# Side-chain swaps in a nanobody against a bacterial deaminase-reductase domain-containing protein

Target: MSKPYIIVHMMESVDGRIDCGMTAQLGGNPEYYSSLDAINAPTRISGRVTAASELTGGGQYIPQDNATLNKTTFTKNVTADSYNIVVDTKGTLCWGTETSTSFPHLIITSEDVTKEYLDYLDRQNISWIATGKGRIDLMQAMDILATEFGIRRLAIVGGGKINGGFLNAGLVDEISVLIGPGIDGRIGQSSLFDGRPGNRQPVALQLKGVKSYEDGAVWLRYLVK

Starting nanobody, numbered sequentially like the target: QVQLQESGGGLVQAGDSLRLSCAASGRSLSTYAMGWFRQAPGKEREFVAASGAVTVYADSVKGRFTISRNNAKNTVYLQMNSLKPEDTAVYYCVAGNGSFRESLLKEYVYQYWGQGTQVTVSS

Here is the predicted structure of the unmutated complex.
Amino acid sequence: MSKPYIIVHMMESVDGRIDCGMTAQLGGNPEYYSSLDAINAPTRISGRVTAASELTGGGQYIPQDNATLNKTTFTKNVTADSYNIVVDTKGTLCWGTETSTSFPHLIITSEDVTKEYLDYLDRQNISWIATGKGRIDLMQAMDILATEFGIRRLAIVGGGKINGGFLNAGLVDEISVLIGPGIDGRIGQSSLFDGRPGNRQPVALQLKGVKSYEDGAVWLRYLVK
Amino acid sequence: QVQLQESGGGLVQAGDSLRLSCAASGRSLSTYAMGWFRQAPGKEREFVAASGAVTVYADSVKGRFTISRNNAKNTVYLQMNSLKPEDTAVYYCVAGNGSFRESLLKEYVYQYWGQGTQVTVSS
């Protein structure tokens, strides 16, 4: 099975919190983007919640025909070297027509996605991968990305559940964290990695690099053992 | 090293059009958002438009300005129609690796900045 080299690249507070409204108030935001450039992984994966907050109106796609796909397959509607990838397990995001030829969108979804939604993505000229019943089969999705889309390197840019899902599947090669100089401290806020079963042991890391900045930010890089 | 070079600024009358161009050198920016900020005298710098994974316009320019790009030439364009005196500003070309609408509005998303080109709209 093939897969890309996978880097989790995130900004967090000192106490490990990732809420964007909170981190936007800290020092380190320019360094998050400069370090994203420096890791040289233009293909990016983000979760549905992050993508939904950035889409117009926050609307949800509601299919009229609920017939599901029920198989692993994909469609490459735009051929590119790099993709802006969104994980959307049930096919809920509304999209405009794809306008990019060099950094198009690609949707990773499950076999539970409706055929109607996939027809909609095709009409918007948006590429997609469907894998796994009940939940996305991330290993198979990464194999398809590597073999069918030619993706050799990518960054996962959150949120915490997507980061945790990839870590739990054993797919993460590198951790790249930009720590902003602040503390969130609020109850119930998302962590950098989330969703691992409670009986799992910690994942060991090897330090790759440390850099500090005048605004108080710290960039940490680790290899996953 | 990436460098951004703006051109096409100048003095025009209200109601006129201008087309700004920005050429990037050093390497391909095909996966980057490219766009424009502007700064009027005595005012804070403000977002104008960006083209990347999505296309975003400031409310003050929607319907009048159109951003486009030619990835083969590593160039972004801003077509400015129905210009008003309040559009008078230095226009800065920018490039950065933000992917989403809200992030593209933020100056800190953009690692690369041009030196700016003056646009003056007389009444």

All structures and effects on binding here were computed, and none was measured in an experiment.

## Round 1: Ser30 to Thr, Tyr32 to Arg

These CDR1 swaps ranked far below the starting design. Ser30's backbone had hydrogen-bonded to target Ser102, while Tyr32 had packed against and hydrogen-bonded to target Asp37. Arginine might seem a natural partner for aspartate, but the variant had no reliable pose, and neither swap could be singled out.

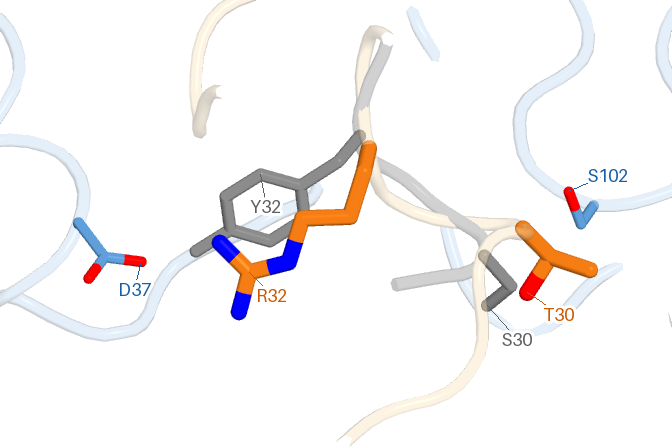
Ser30 to Thr and Tyr32 to Arg, overlaid on the earlier pose, with old side chains gray, new ones orange and target Asp37 and Ser102 blue. The close-ups each come from a single predicted structure, whose polar contacts are dashed; a bond that most other predictions lack is treated as absent in the text.

## Round 2: Arg101 to Asp

Predicted affinity decreased sharply with this CDR3 swap. Arg101 had hydrogen-bonded through its backbone to target Glu54, and the variant could not be placed with confidence. Binder Glu102 already lay near Glu54, so another carboxylate probably added repulsion.

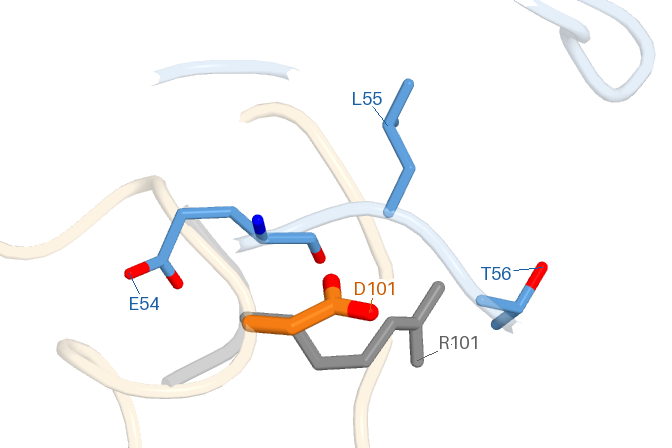
Arg101 to Asp, overlaid on the earlier pose, with target Glu54, Leu55 and Thr56.

## Round 3: Ala53 to Asp, Tyr108 to Phe

The pair was far inferior by the score. In CDR2, Ala53 had rested against target Asn84 and Phe103; aspartate instead hydrogen-bonded to Asn84 and packed against His105. In CDR3, Phe108 kept tyrosine's contacts with target Asn29, Pro30 and Tyr33. Confining a charge at 53 may have been costly, but the swaps were not separated.

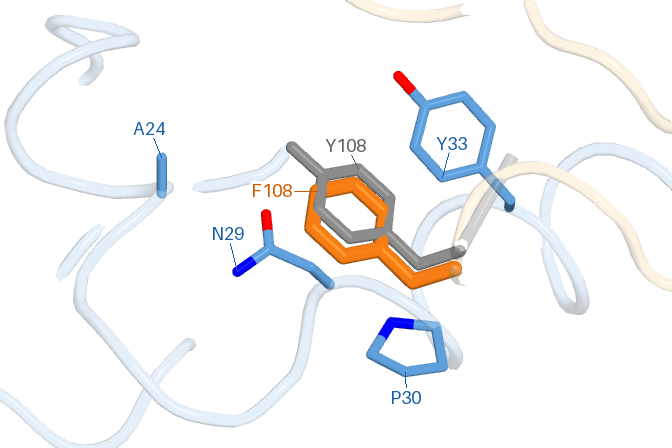
Tyr108 to Phe beside target Ala24, Asn29, Pro30 and Tyr33.

## Round 4: Ala53 to Tyr, Asn97 to Tyr

This variant underperformed badly in silico. Tyr53 lay against target Asn84 and His105, giving up Phe103. In CDR3, Tyr97 kept contact with target Leu36 and the backbone bond to Arg44, and added Asp37, but lost asparagine's hydrogen bond to the Tyr33 backbone. Either ring may have been too bulky for its site.

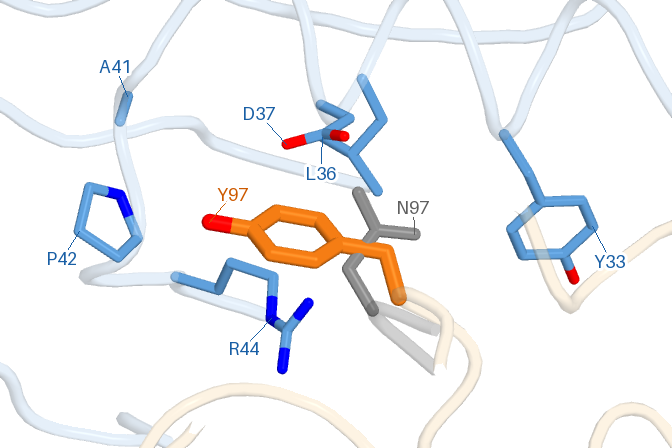
Asn97 to Tyr among target Tyr33, Leu36, Asp37 and Arg44.

## Round 5: Tyr108 to Gln, Val109 to Met

Together these were predicted to be very harmful. Tyr108 had covered target Asn29, Pro30 and Tyr33, with Val109 also against Tyr33. Longer-reaching methionine or polar glutamine might have disturbed that helical patch, but no dependable pose emerged to show how.

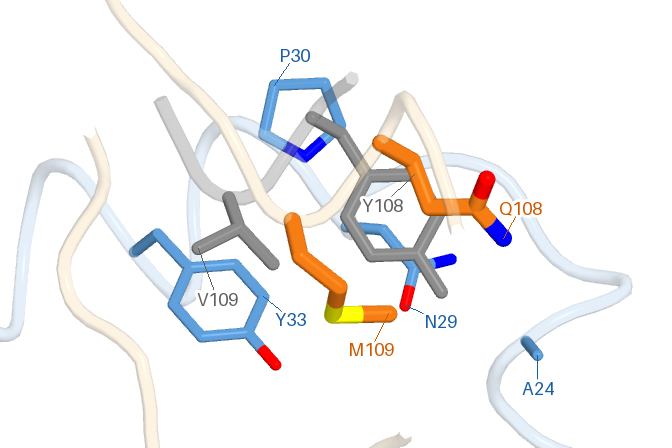
Tyr108 to Gln and Val109 to Met near target Asn29, Pro30 and Tyr33.

## Round 6: Asn97 to Thr, Ser99 to Ile

Predicted affinity increased, and both swaps were carried forward. Thr97 preserved the hydrogen bond to the target's Tyr33 backbone, the packing against Leu36 and its own backbone bond to Arg44, while also reaching Asp37. Ile99 traded serine's hydrogen bond to Arg44 for packing against Arg44 and target Phe103.

Elsewhere, binder Val54 and Phe100 met target Leu55, though Phe100 left Ala51, and Arg101 gained a backbone-to-backbone bond with target Glu54. The branched side chains plausibly improved nonpolar packing and steadied CDR3, although the credit belonged to the pair.

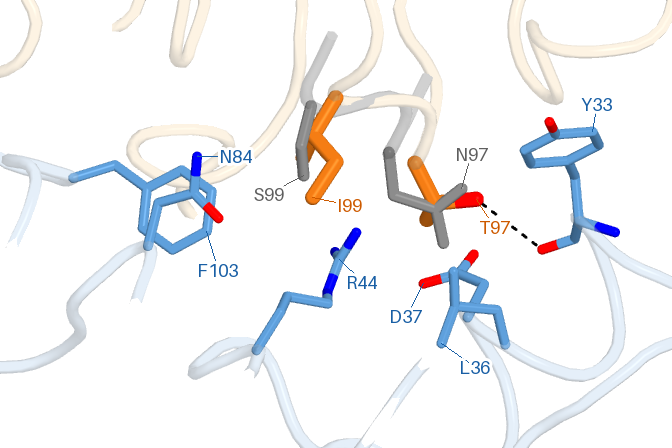
Asn97 to Thr and Ser99 to Ile with target Tyr33, Leu36, Asp37, Arg44 and Phe103.

## Round 7: Phe100 to Pro

Proline ranked much lower than the best design so far. The CDR3 phenylalanine had nestled among target Ser46, Thr50, Glu54, Leu55 and Val157. The variant's pose was uncertain, but proline likely left that site underfilled while constraining the loop's backbone.

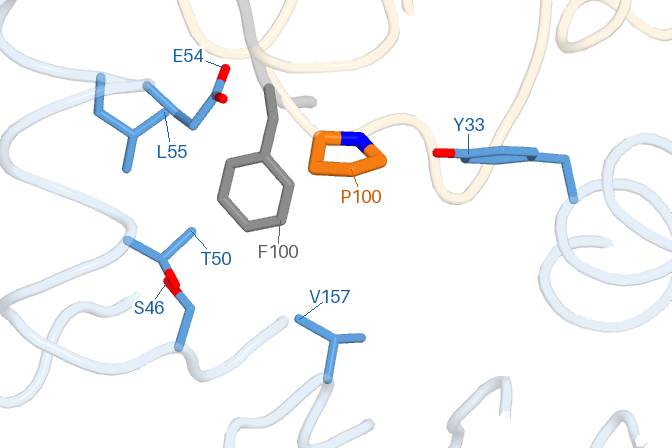
Phe100 to Pro, overlaid on the earlier pose, with target Ser46, Thr50, Glu54, Leu55 and Val157.

## Round 8: Tyr112 to Asn

A large drop in predicted affinity followed. Tyr112, at the end of CDR3, had hydrogen-bonded to target Asp37, whereas asparagine found no lasting partner, presumably being too short. The pose shifted, and the binder lost Phe100's contact with target Leu55 and Arg101's backbone bonds to target Glu54.

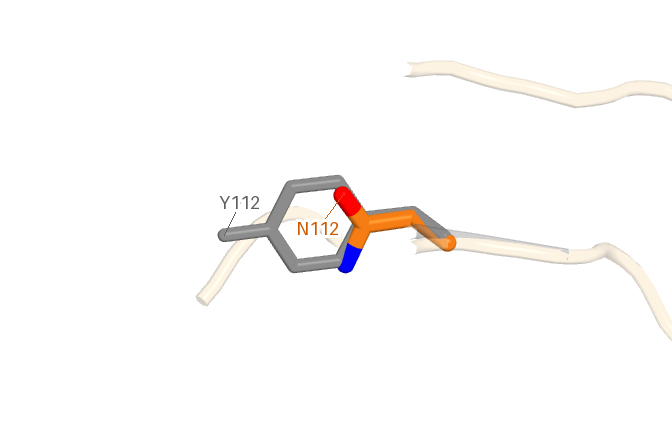
Tyr112 to Asn, with the old binder overlaid on the new pose and no target residue near enough to draw.

## Round 9: Tyr32 to Leu, Tyr108 to Gly

The combination was predicted to be harmless, ranking about level, and was not kept. Leu32 gave up target Asp37 and only grazed Phe103, Gly108 merely brushed target Pro30, and binder Thr31 left Phe103. New contacts may have compensated: framework Arg69 and Asn71 hydrogen-bonded to target Ser102 and Thr101, respectively, and binder Ser103 settled against target Tyr33. Neither tyrosine appeared indispensable in this context.

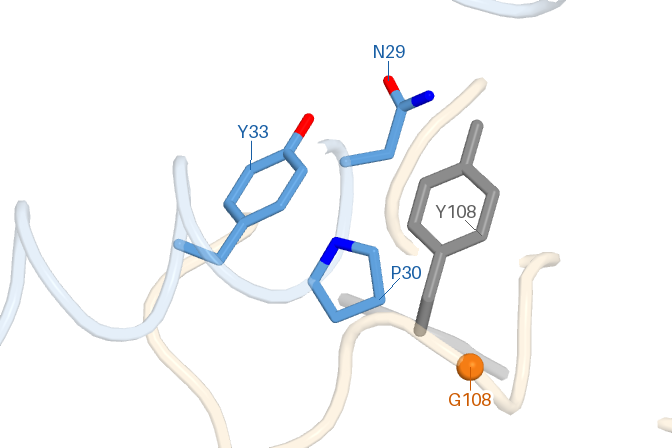
Tyr108 to Gly beside target Asn29, Pro30 and Tyr33.

## Round 10: Thr31 to Ile, Ile99 to Pro

By the score, this variant was markedly inferior. CDR1's Thr31 had packed against target Pro42 and Phe103, and Ile99 against Arg44 and the same Phe103. No trustworthy pose remained. Extra bulk at 31 or a proline-distorted CDR3 could each have spoiled this shared patch.

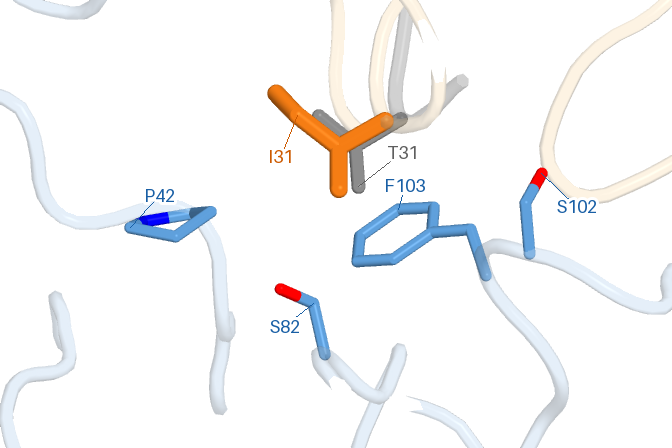
Thr31 to Ile near target Pro42, Ser82, Ser102 and Phe103.

## Round 11: Ile99 to Asp, Ser103 to Met

These CDR3 swaps ranked far lower. Where isoleucine had packed, Asp99 only skimmed target Arg44, Asn84 and Phe103, forming no salt bridge. Met103, like serine, scarcely reached target Tyr33. Binder Val54 lost target Leu55, and Arg101 lost its backbone-to-backbone bond with target Glu54. Lost nonpolar packing at 99 seemed the likelier cause, though it was not isolated.

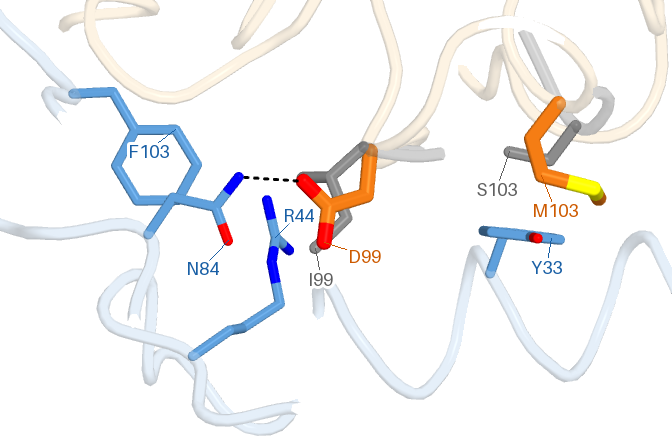
Ile99 to Asp and Ser103 to Met with target Tyr33, Arg44, Asn84 and Phe103.

## Round 12: Tyr32 to Asn, Phe100 to Gln

The two amides underperformed the best design so far in silico. Asn32 retained only a glancing contact with target Asp37, and Gln100 only faint ones with target Thr50 and Glu54. Arg101's backbone-to-backbone bond with Glu54 disappeared too. Since Tyr32 had been replaceable in round 9, losing the ring at 100 was the stronger suspect.

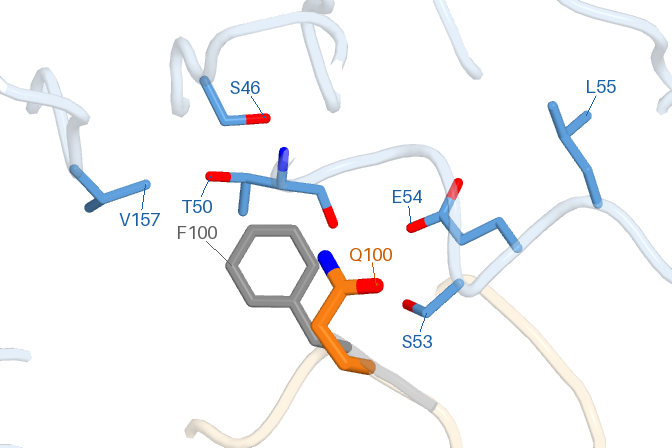
Phe100 to Gln among target Ser46, Thr50, Glu54, Leu55 and Val157.

## Round 13: Val109 to Ala

This swap was predicted to be helpful and was carried forward. Alanine still packed against target Tyr33, and binder Ser103, previously just brushing that ring, now rested against it too. Trimming the valine may have let CDR3 fit more closely around the tyrosine.

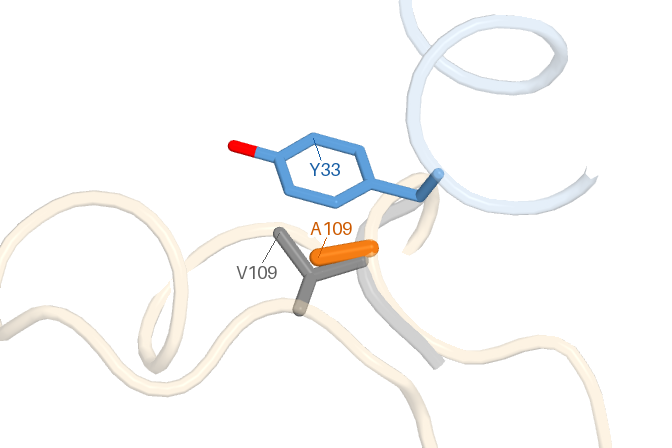
Val109 to Ala beside target Tyr33.

## Round 14: Thr97 to Asn, Ala109 to Trp

Predicted affinity decreased steeply. Thr97 had engaged target Tyr33, Leu36, Asp37 and Arg44, and Ala109 had sat against Tyr33; the variant had no convincing pose. Asn97 had been accommodated in the starting design, so crowding by tryptophan was a reasonable inference, though the reversion may have contributed.

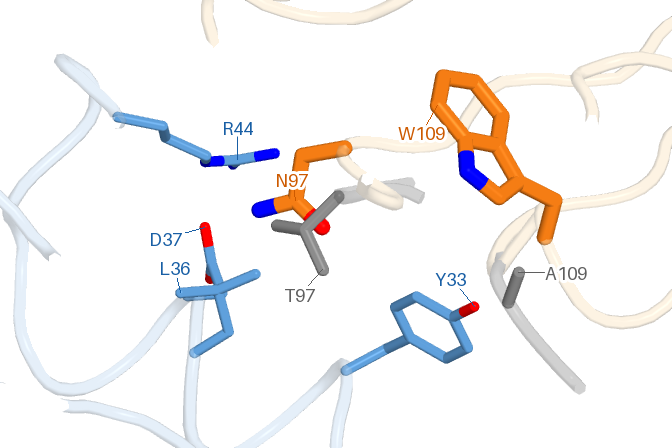
Thr97 to Asn and Ala109 to Trp with target Tyr33, Leu36, Asp37 and Arg44.

## What this target wants from a binder

The overall best design came from round 13 and combined Asn97 to Thr, Ser99 to Ile and Val109 to Ala. It ranked far above the start, with a confidently predicted interface.

Final sequence: QVQLQESGGGLVQAGDSLRLSCAASGRSLSTYAMGWFRQAPGKEREFVAASGAVTVYADSVKGRFTISRNNAKNTVYLQMNSLKPEDTAVYYCVAGTGIFRESLLKEYAYQYWGQGTQVTVSS

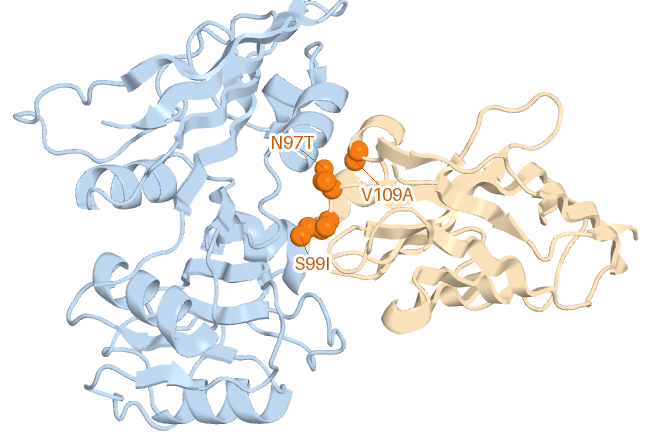
The final complex, with the target pale blue, the binder pale orange and side chains differing from the start as orange spheres.

The predictions favored an interface carried mainly by CDR3: a compact hydrogen-bonding threonine at 97 by the target's Tyr33 backbone, a branched hydrophobe at 99 against target Arg44 and Phe103, and an aromatic ring at 100 reaching target Leu55 and Val157. They also favored keeping Arg101 beside target Glu54, Tyr112 within reach of target Asp37, and a small residue at 109 against target Tyr33.

Outside CDR3, binder Arg27 formed a salt bridge with target Asp37, Ser30 and Asn71 bonded to target Ser102, and Thr31 and Val54 added packing, though none was tested alone. Binder Tyr32 and Tyr108 made contacts but appeared negotiable.

Single swaps argued against an acid at 101, proline at 100 and a short side chain at 112. Paired swaps argued, less firmly, against aspartate or proline at 99, aspartate at 53, and bulk at 53, 97 or 109.